# Minibinder design against a bacterial cupin

The target is a bacterial cupin type-2 domain-containing protein.

Target sequence: MPHPNKIDFSAIEWISPMPGVRFKRHVVGNKQLRLVEYSREFAEPDWCVKGHTGYVIDGELEIDFDGTPVLYNTGDAINIPAGEENRHKAKILSEKATVFLSEDV

Starting binder sequence: SLKLFAKNLLKTIERLAAKDNEGAKIARRFLKLFQAYINDKDFIEFVRGQFEKNRPTTDDEIVKVIDEIRGRIQL

Backbone model:
Amino acid sequence: MPHPNKIDFSAIEWISPMPGVRFKRHVVGNKQLRLVEYSREFAEPDWCVKGHTGYVIDGELEIDFDGTPVLYNTGDAINIPAGEENRHKAKILSEKATVFLSEDV
Amino acid sequence: SLKLFAKNLLKTIERLAAKDNEGAKIARRFLKLFQAYINDKDFIEFVRGQFEKNRPTTDDEIVKVIDEIRGRIQL
């Protein structure tokens, strides 16, 4: 049994809820930890107002902050506070992008 | 059936989205996602699975489930 402070994502199955996204998810306390793979096929139909702390493991994505596009590449951190004033939409620029995310639930 | 589930849930989401409260904001955002993928079998099966697991019985509980579905998918 792995140590409780280690998440072995290799032991968690991918969930593919729709084309262009698959994820692994682990809930700890009031946080969810996600390993997410997006492809260019993925489209967000409306703004997200949730907060995200994370890291781009591989790939290139653009996050539009209410009309201001910001480019993220492999090695960049994501730190988006929750709220309407930080509403955003992601667009995947590489064929695929893999991100790690820690989010309040 | 899966189609019947989707049809009934759409009506529920539309009802929630028409309200004037914080839950309605969540419902309106989910409505756009749900409408975009209403014909995608994998998506509707995923959504149904969350409802079967959580079995929400109140409007607030339904809003919580749909908000969690969004949070598993979106960035």

None of these binders was made or assayed, so every structure and every effect on binding is a prediction.

## The Pro17–Met18 loop and the Tyr38 pocket

Step 1, Ile73Val in the binder's fourth helix, was a large predicted loss against the starting design, which remained the incumbent. Isoleucine had packed against target Pro17, Met18 and Phe42, with its backbone hydrogen-bonded to Tyr38. Valine, one carbon shorter, kept only Pro17 and Met18, and binder Gln74 and Leu75 also lost their backbone bonds to Tyr38. Despite new packing elsewhere on target Met18 and Pro19, the tail seemed to need the longer side chain to seat it.

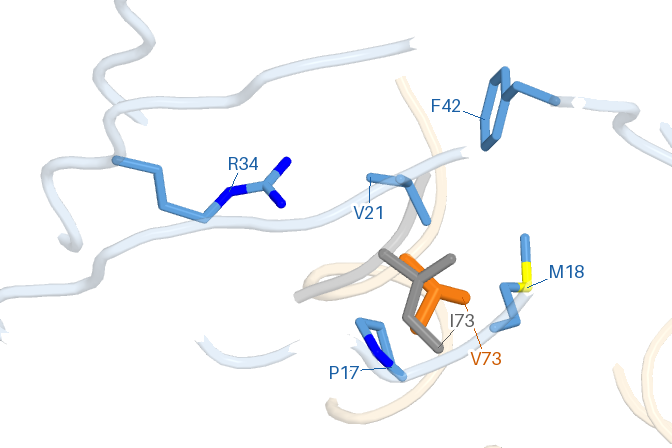
Ile73Val near target Pro17, Met18 and Phe42, with the old side chain gray, the new one orange and target residues blue. Throughout, dashed lines are the polar contacts of just the one model drawn; the text follows the consensus of the predictions, so the two can differ.

Step 2, Phe43Glu in the third helix, was predicted to weaken binding greatly. Phenylalanine had rested on target Met18 and shared a backbone hydrogen bond with Pro17. The glutamate variant could not be placed reliably, perhaps because the broad ring was needed to cover this nonpolar loop.

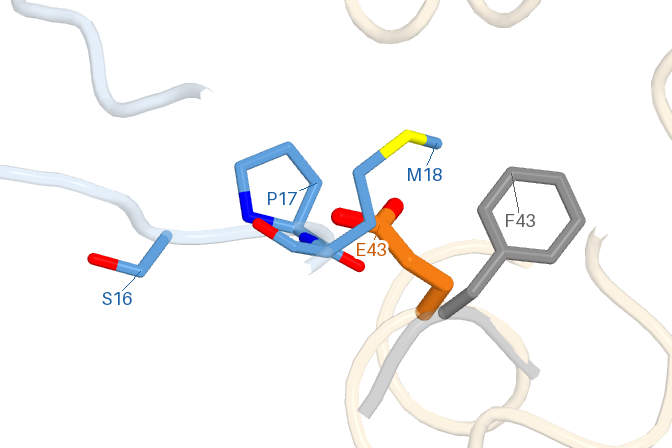
Phe43Glu, laid onto the earlier design's pose, beside target Ser16, Pro17 and Met18.

In step 3, Leu75Gln at the binder's C-terminus was far inferior by the score. Leucine had occupied a pocket formed by target Tyr38, His52, Ala90 and Leu101, while its backbone bonded to Tyr38, Glu44 and His88. Glutamine left the binding mode uncertain. Burying a polar amide in this largely hydrophobic space was probably too costly.

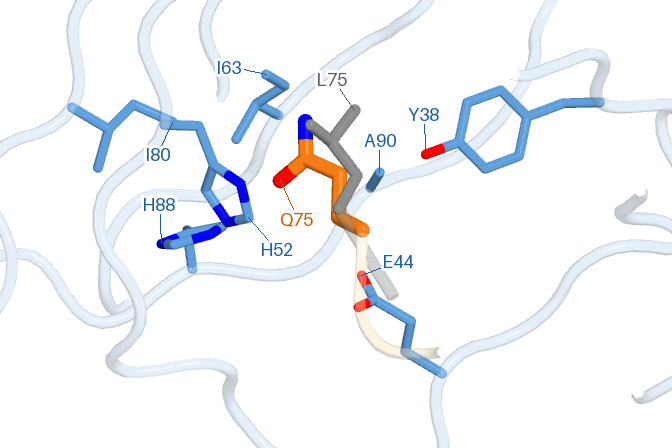
Leu75Gln among target Tyr38, Glu44, His52, His88 and Ala90.

Ile73Asp, step 4, also brought a large predicted loss. No dependable arrangement of the complex emerged to replace isoleucine's packing on target Pro17, Met18 and Phe42. Aspartate is both short and charged, so together with valine it suggested that this site needed enough hydrocarbon to fill it.

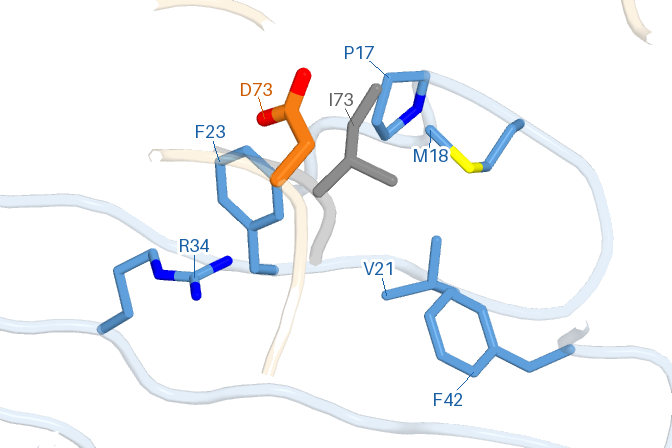
Ile73Asp near target Pro17, Met18, Phe23 and Phe42.

## The rim at Asp46, Pro19 and Glu44

Step 5, Lys32His in the second helix, left predicted binding about unchanged, and lysine stayed. Lysine had packed against target Asp46 and formed a salt bridge with it. Histidine preserved the packing and offered a hydrogen bond instead, apparently a fair substitute.

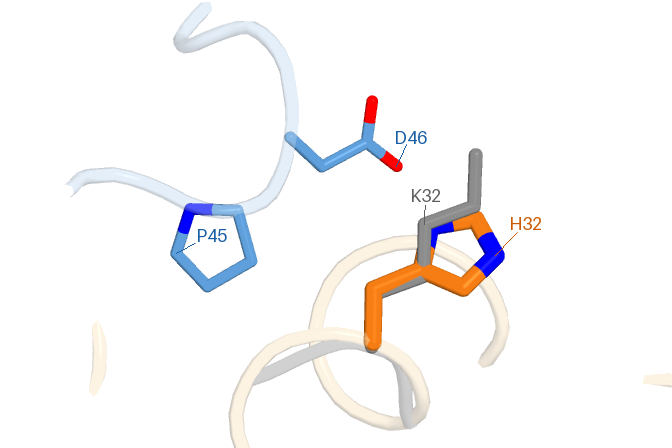
Lys32His beside target Pro45 and Asp46.

Step 6, Asp40Glu in a binder loop, was predicted to diminish binding. Aspartate had only grazed target Pro17, Met18 and Pro19. The longer glutamate packed on Pro19, but binder Gln74 lost its backbone bond to target Tyr38. That distant loss may have outweighed the new contact, though how the two were linked was unclear.

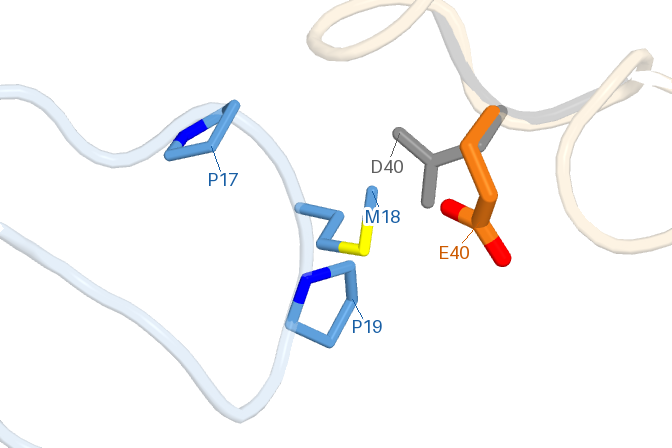
Asp40Glu beside target Pro17, Met18 and Pro19.

With Gln74Arg, step 7, the binder was predicted to bind more weakly. Arginine retained glutamine's backbone bonds to target Arg34 and Tyr38 and its packing on Glu44. It added a salt bridge to Glu44, packing on Cys48 and a bond to the Asp46 backbone. However, neighboring binder Leu75 lost its backbone bonds to target Glu44 and His88, so the extra contacts may have come at the expense of anchoring the terminus.

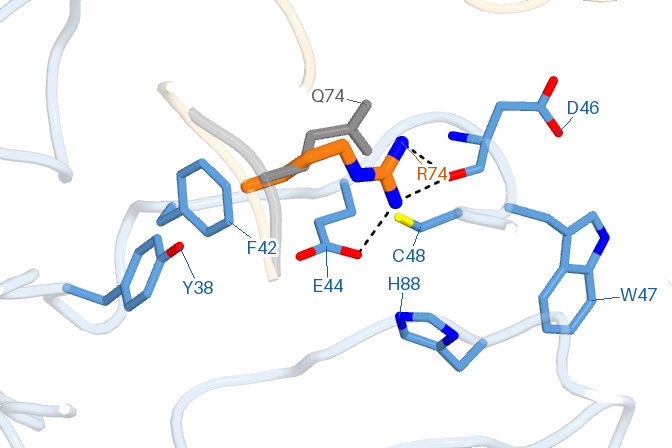
Gln74Arg among target Tyr38, Glu44, Asp46, Cys48 and His88.

## The Met18 surface and the Lys50 edge

Step 8, Phe43Leu, was far inferior by the score. Where phenylalanine had lain against target Met18, leucine yielded no trustworthy placement of the binder. Since leucine is also nonpolar, hydrophobicity alone seemed insufficient, and the ring's size or flat shape probably mattered.

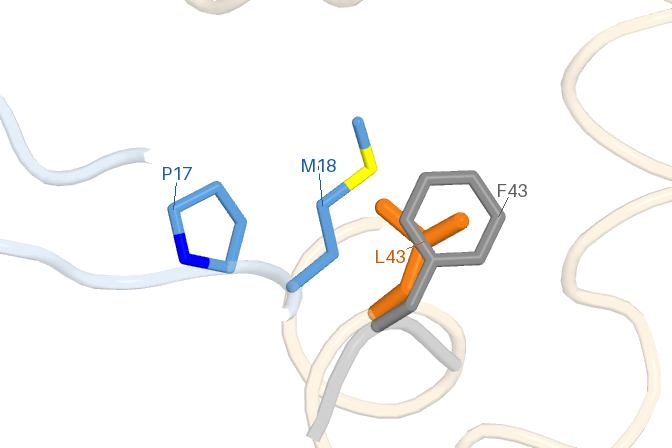
Phe43Leu beside target Pro17 and Met18.

Step 9, Arg70Leu in the fourth helix, was a predicted gain and became the incumbent. Arginine had only brushed target Trp47, Cys48, Val49 and Lys50, and leucine merely skimmed Lys50. Elsewhere, binder Leu33 gained packing on target Met18 and binder Tyr37 on Pro19, while Leu75 lost its backbone bond to target Tyr38 and its packing on His52. These mixed changes did not explain the result, but removing a positive charge near Lys50 may have helped.

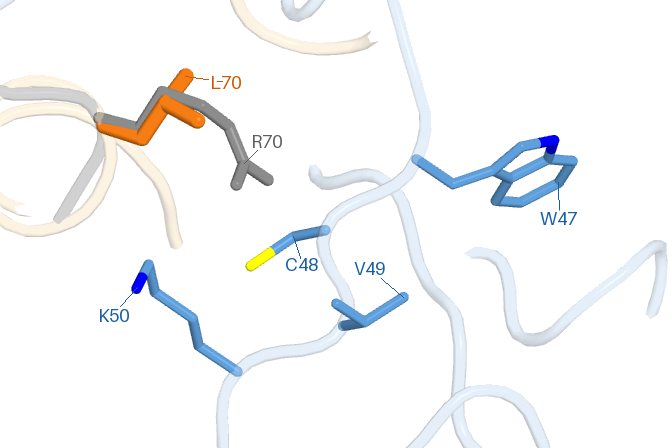
Arg70Leu near target Trp47, Cys48, Val49 and Lys50.

Phe43Lys, step 10, was predicted to diminish binding sharply relative to the new incumbent. Phenylalanine's contacts with target Pro17 and Met18 gave way to an unresolved binding mode. Acidic, aliphatic and basic replacements had now fared alike, which pointed to the missing ring as the common cause.

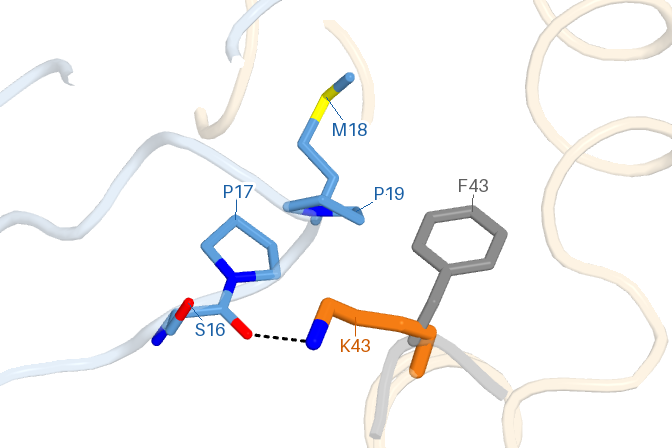
Phe43Lys beside target Ser16, Pro17, Met18 and Pro19.

## The strands bearing Phe23 and Arg25

Step 11, Arg72Met in the fourth helix, was predicted to strengthen binding and joined Arg70Leu in the incumbent. Arginine had packed on target Phe23 and Arg25, bringing two positive charges close together. Methionine kept that packing and the backbone bond to target Arg34 without the charge. Binder Glu68 gained packing and a salt bridge with Arg25, and the backbone of binder Asp67 bonded to target Lys50. Relieving the repulsion plausibly freed Arg25 to take an acidic partner.

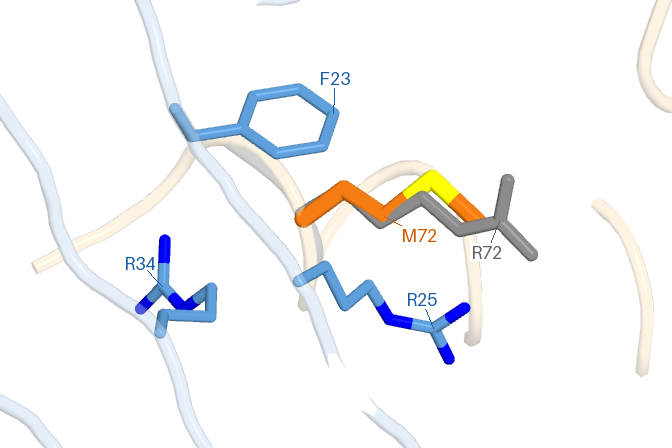
Arg72Met against target Phe23, Arg25 and Arg34.

## The terminal pocket, Ile15 and the periphery

Step 12, Leu75Met, was about level with the incumbent by the score and was not kept. Leucine had been packing on target Tyr38, Ala90 and Leu101. Methionine traded Leu101 for Leu61, Ile78 and Val99, held the backbone bond to Glu44 and added one to His88. The pocket seemed to accept another nonpolar shape without rewarding the additional contacts.

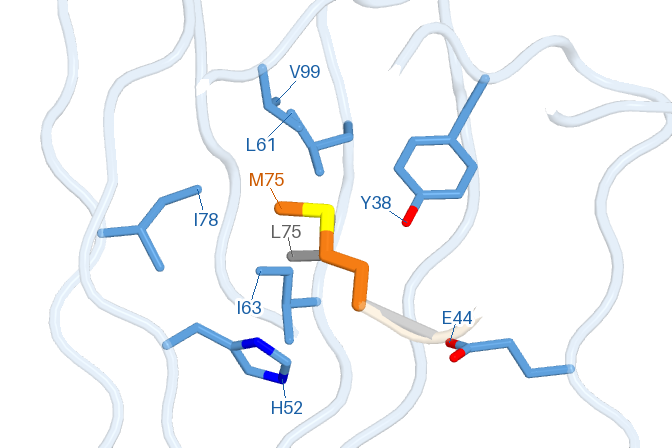
Leu75Met among target Tyr38, Leu61, Ile78 and Val99.

Phe46Val in the third helix, step 13, came out as a predicted loss. Phenylalanine had spanned target Ile15, Pro17 and Phe23, whereas valine reached only Pro17, and binder Tyr37 also slipped off target Pro19. The small side chain probably left too much of this hydrophobic patch uncovered.

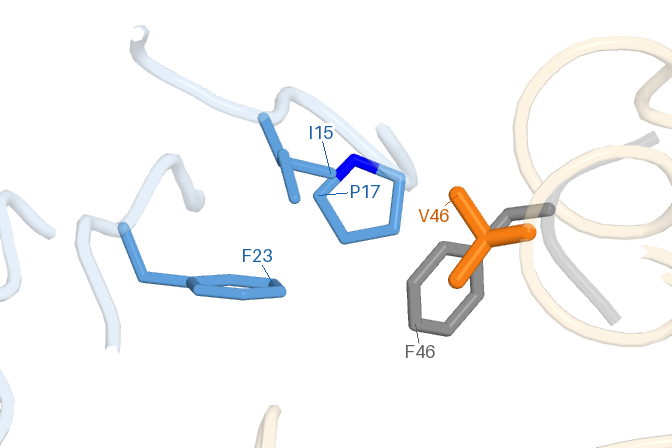
Phe46Val facing target Ile15, Pro17 and Phe23.

Step 14, Lys64Arg in the fourth helix, made no real difference to predicted binding and was set aside. Neither residue touched the target consistently, and the charge stayed the same.

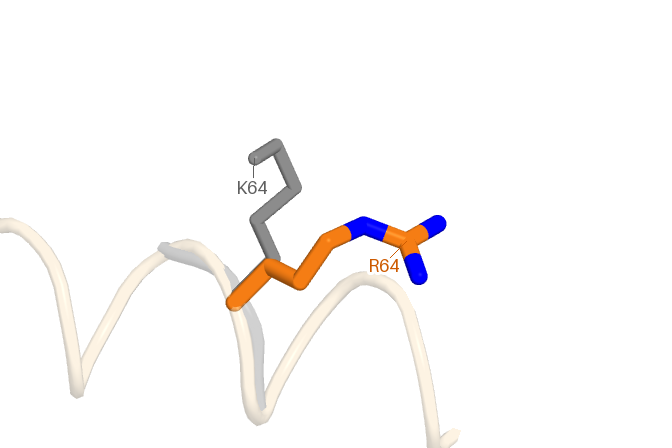
Lys64Arg, with no target residue close enough to be drawn.

In step 15, Leu75Ile was predicted to bind about as tightly as the incumbent, which kept its leucine. Isoleucine maintained the packing on target Tyr38 and Leu101 and the backbone bond to Glu44, exchanging Ala90 for Val99. Binder Arg29 lost its bond to the target Trp47 backbone at no evident net cost. Read alongside methionine and glutamine, this suggested that nonpolar character mattered more here than exact shape.

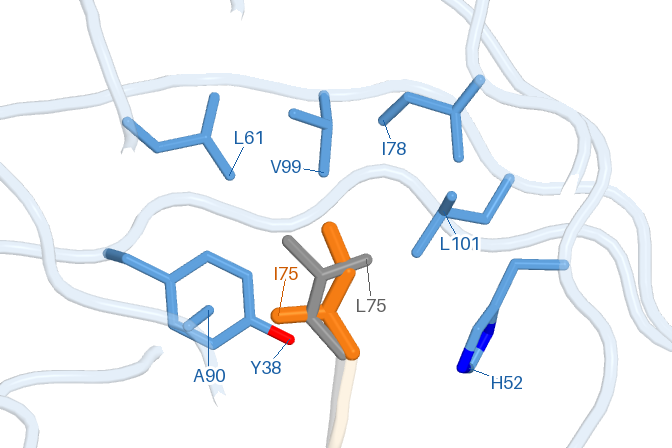
Leu75Ile among target Tyr38, Ala90, Val99 and Leu101.

Step 16, Glu14Lys in the first helix, was neither a predicted gain nor a loss and was not adopted. Neither side chain made lasting contact with the target, which probably explains why reversing the charge mattered so little.

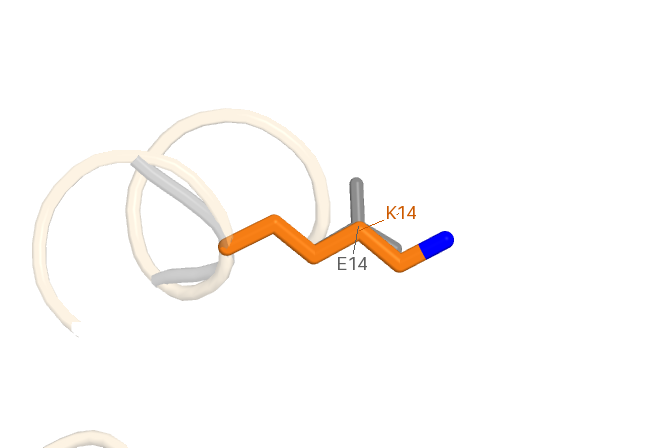
Glu14Lys, with no target residue near enough to show.

## What the target wants from a binder

The best design carried Arg70Leu and Arg72Met. It was far superior to the start by the score, and its interface was predicted with confidence.

Final binder sequence: SLKLFAKNLLKTIERLAAKDNEGAKIARRFLKLFQAYINDKDFIEFVRGQFEKNRPTTDDEIVKVIDEILGMIQL

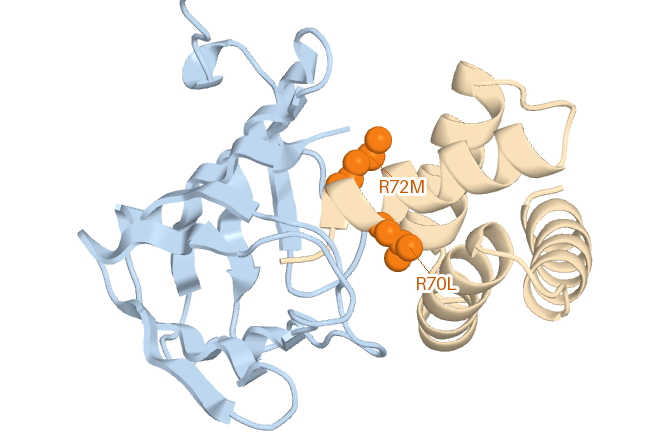
The whole final complex, with the target pale blue, the binder pale orange and the side chains that differ from the start as orange spheres.

The predictions favor a hydrophobic core built on four binder positions. Position 43 wanted phenylalanine against target Met18, and position 46 a large side chain spanning Ile15, Pro17 and Phe23. Position 73 wanted isoleucine's reach to target Phe42. Position 75 needed a nonpolar residue in the Tyr38 pocket, where leucine, methionine and isoleucine served about equally. Around this core, the backbone of binder residues 71 to 75 bonded to target Gln32, Arg34, Tyr38 and Glu44.

Near target Arg25 and Lys50, the predictions favor uncharged side chains at binder positions 72 and 70, with binder Glu68 and Asp67 supplying the salt bridges. On the acidic side, binder Arg29 paired with target Glu84 and binder Lys32 with Asp46, although histidine sufficed at position 32.

The predictions argue against shrinking the core side chains, making them polar or charged, or placing arginine beside the target's basic residues. They also disfavor the longer side chains tried at positions 40 and 74, which added contacts while the tail lost backbone bonds. The swaps at positions 14 and 64, away from the interface, offered no predicted benefit.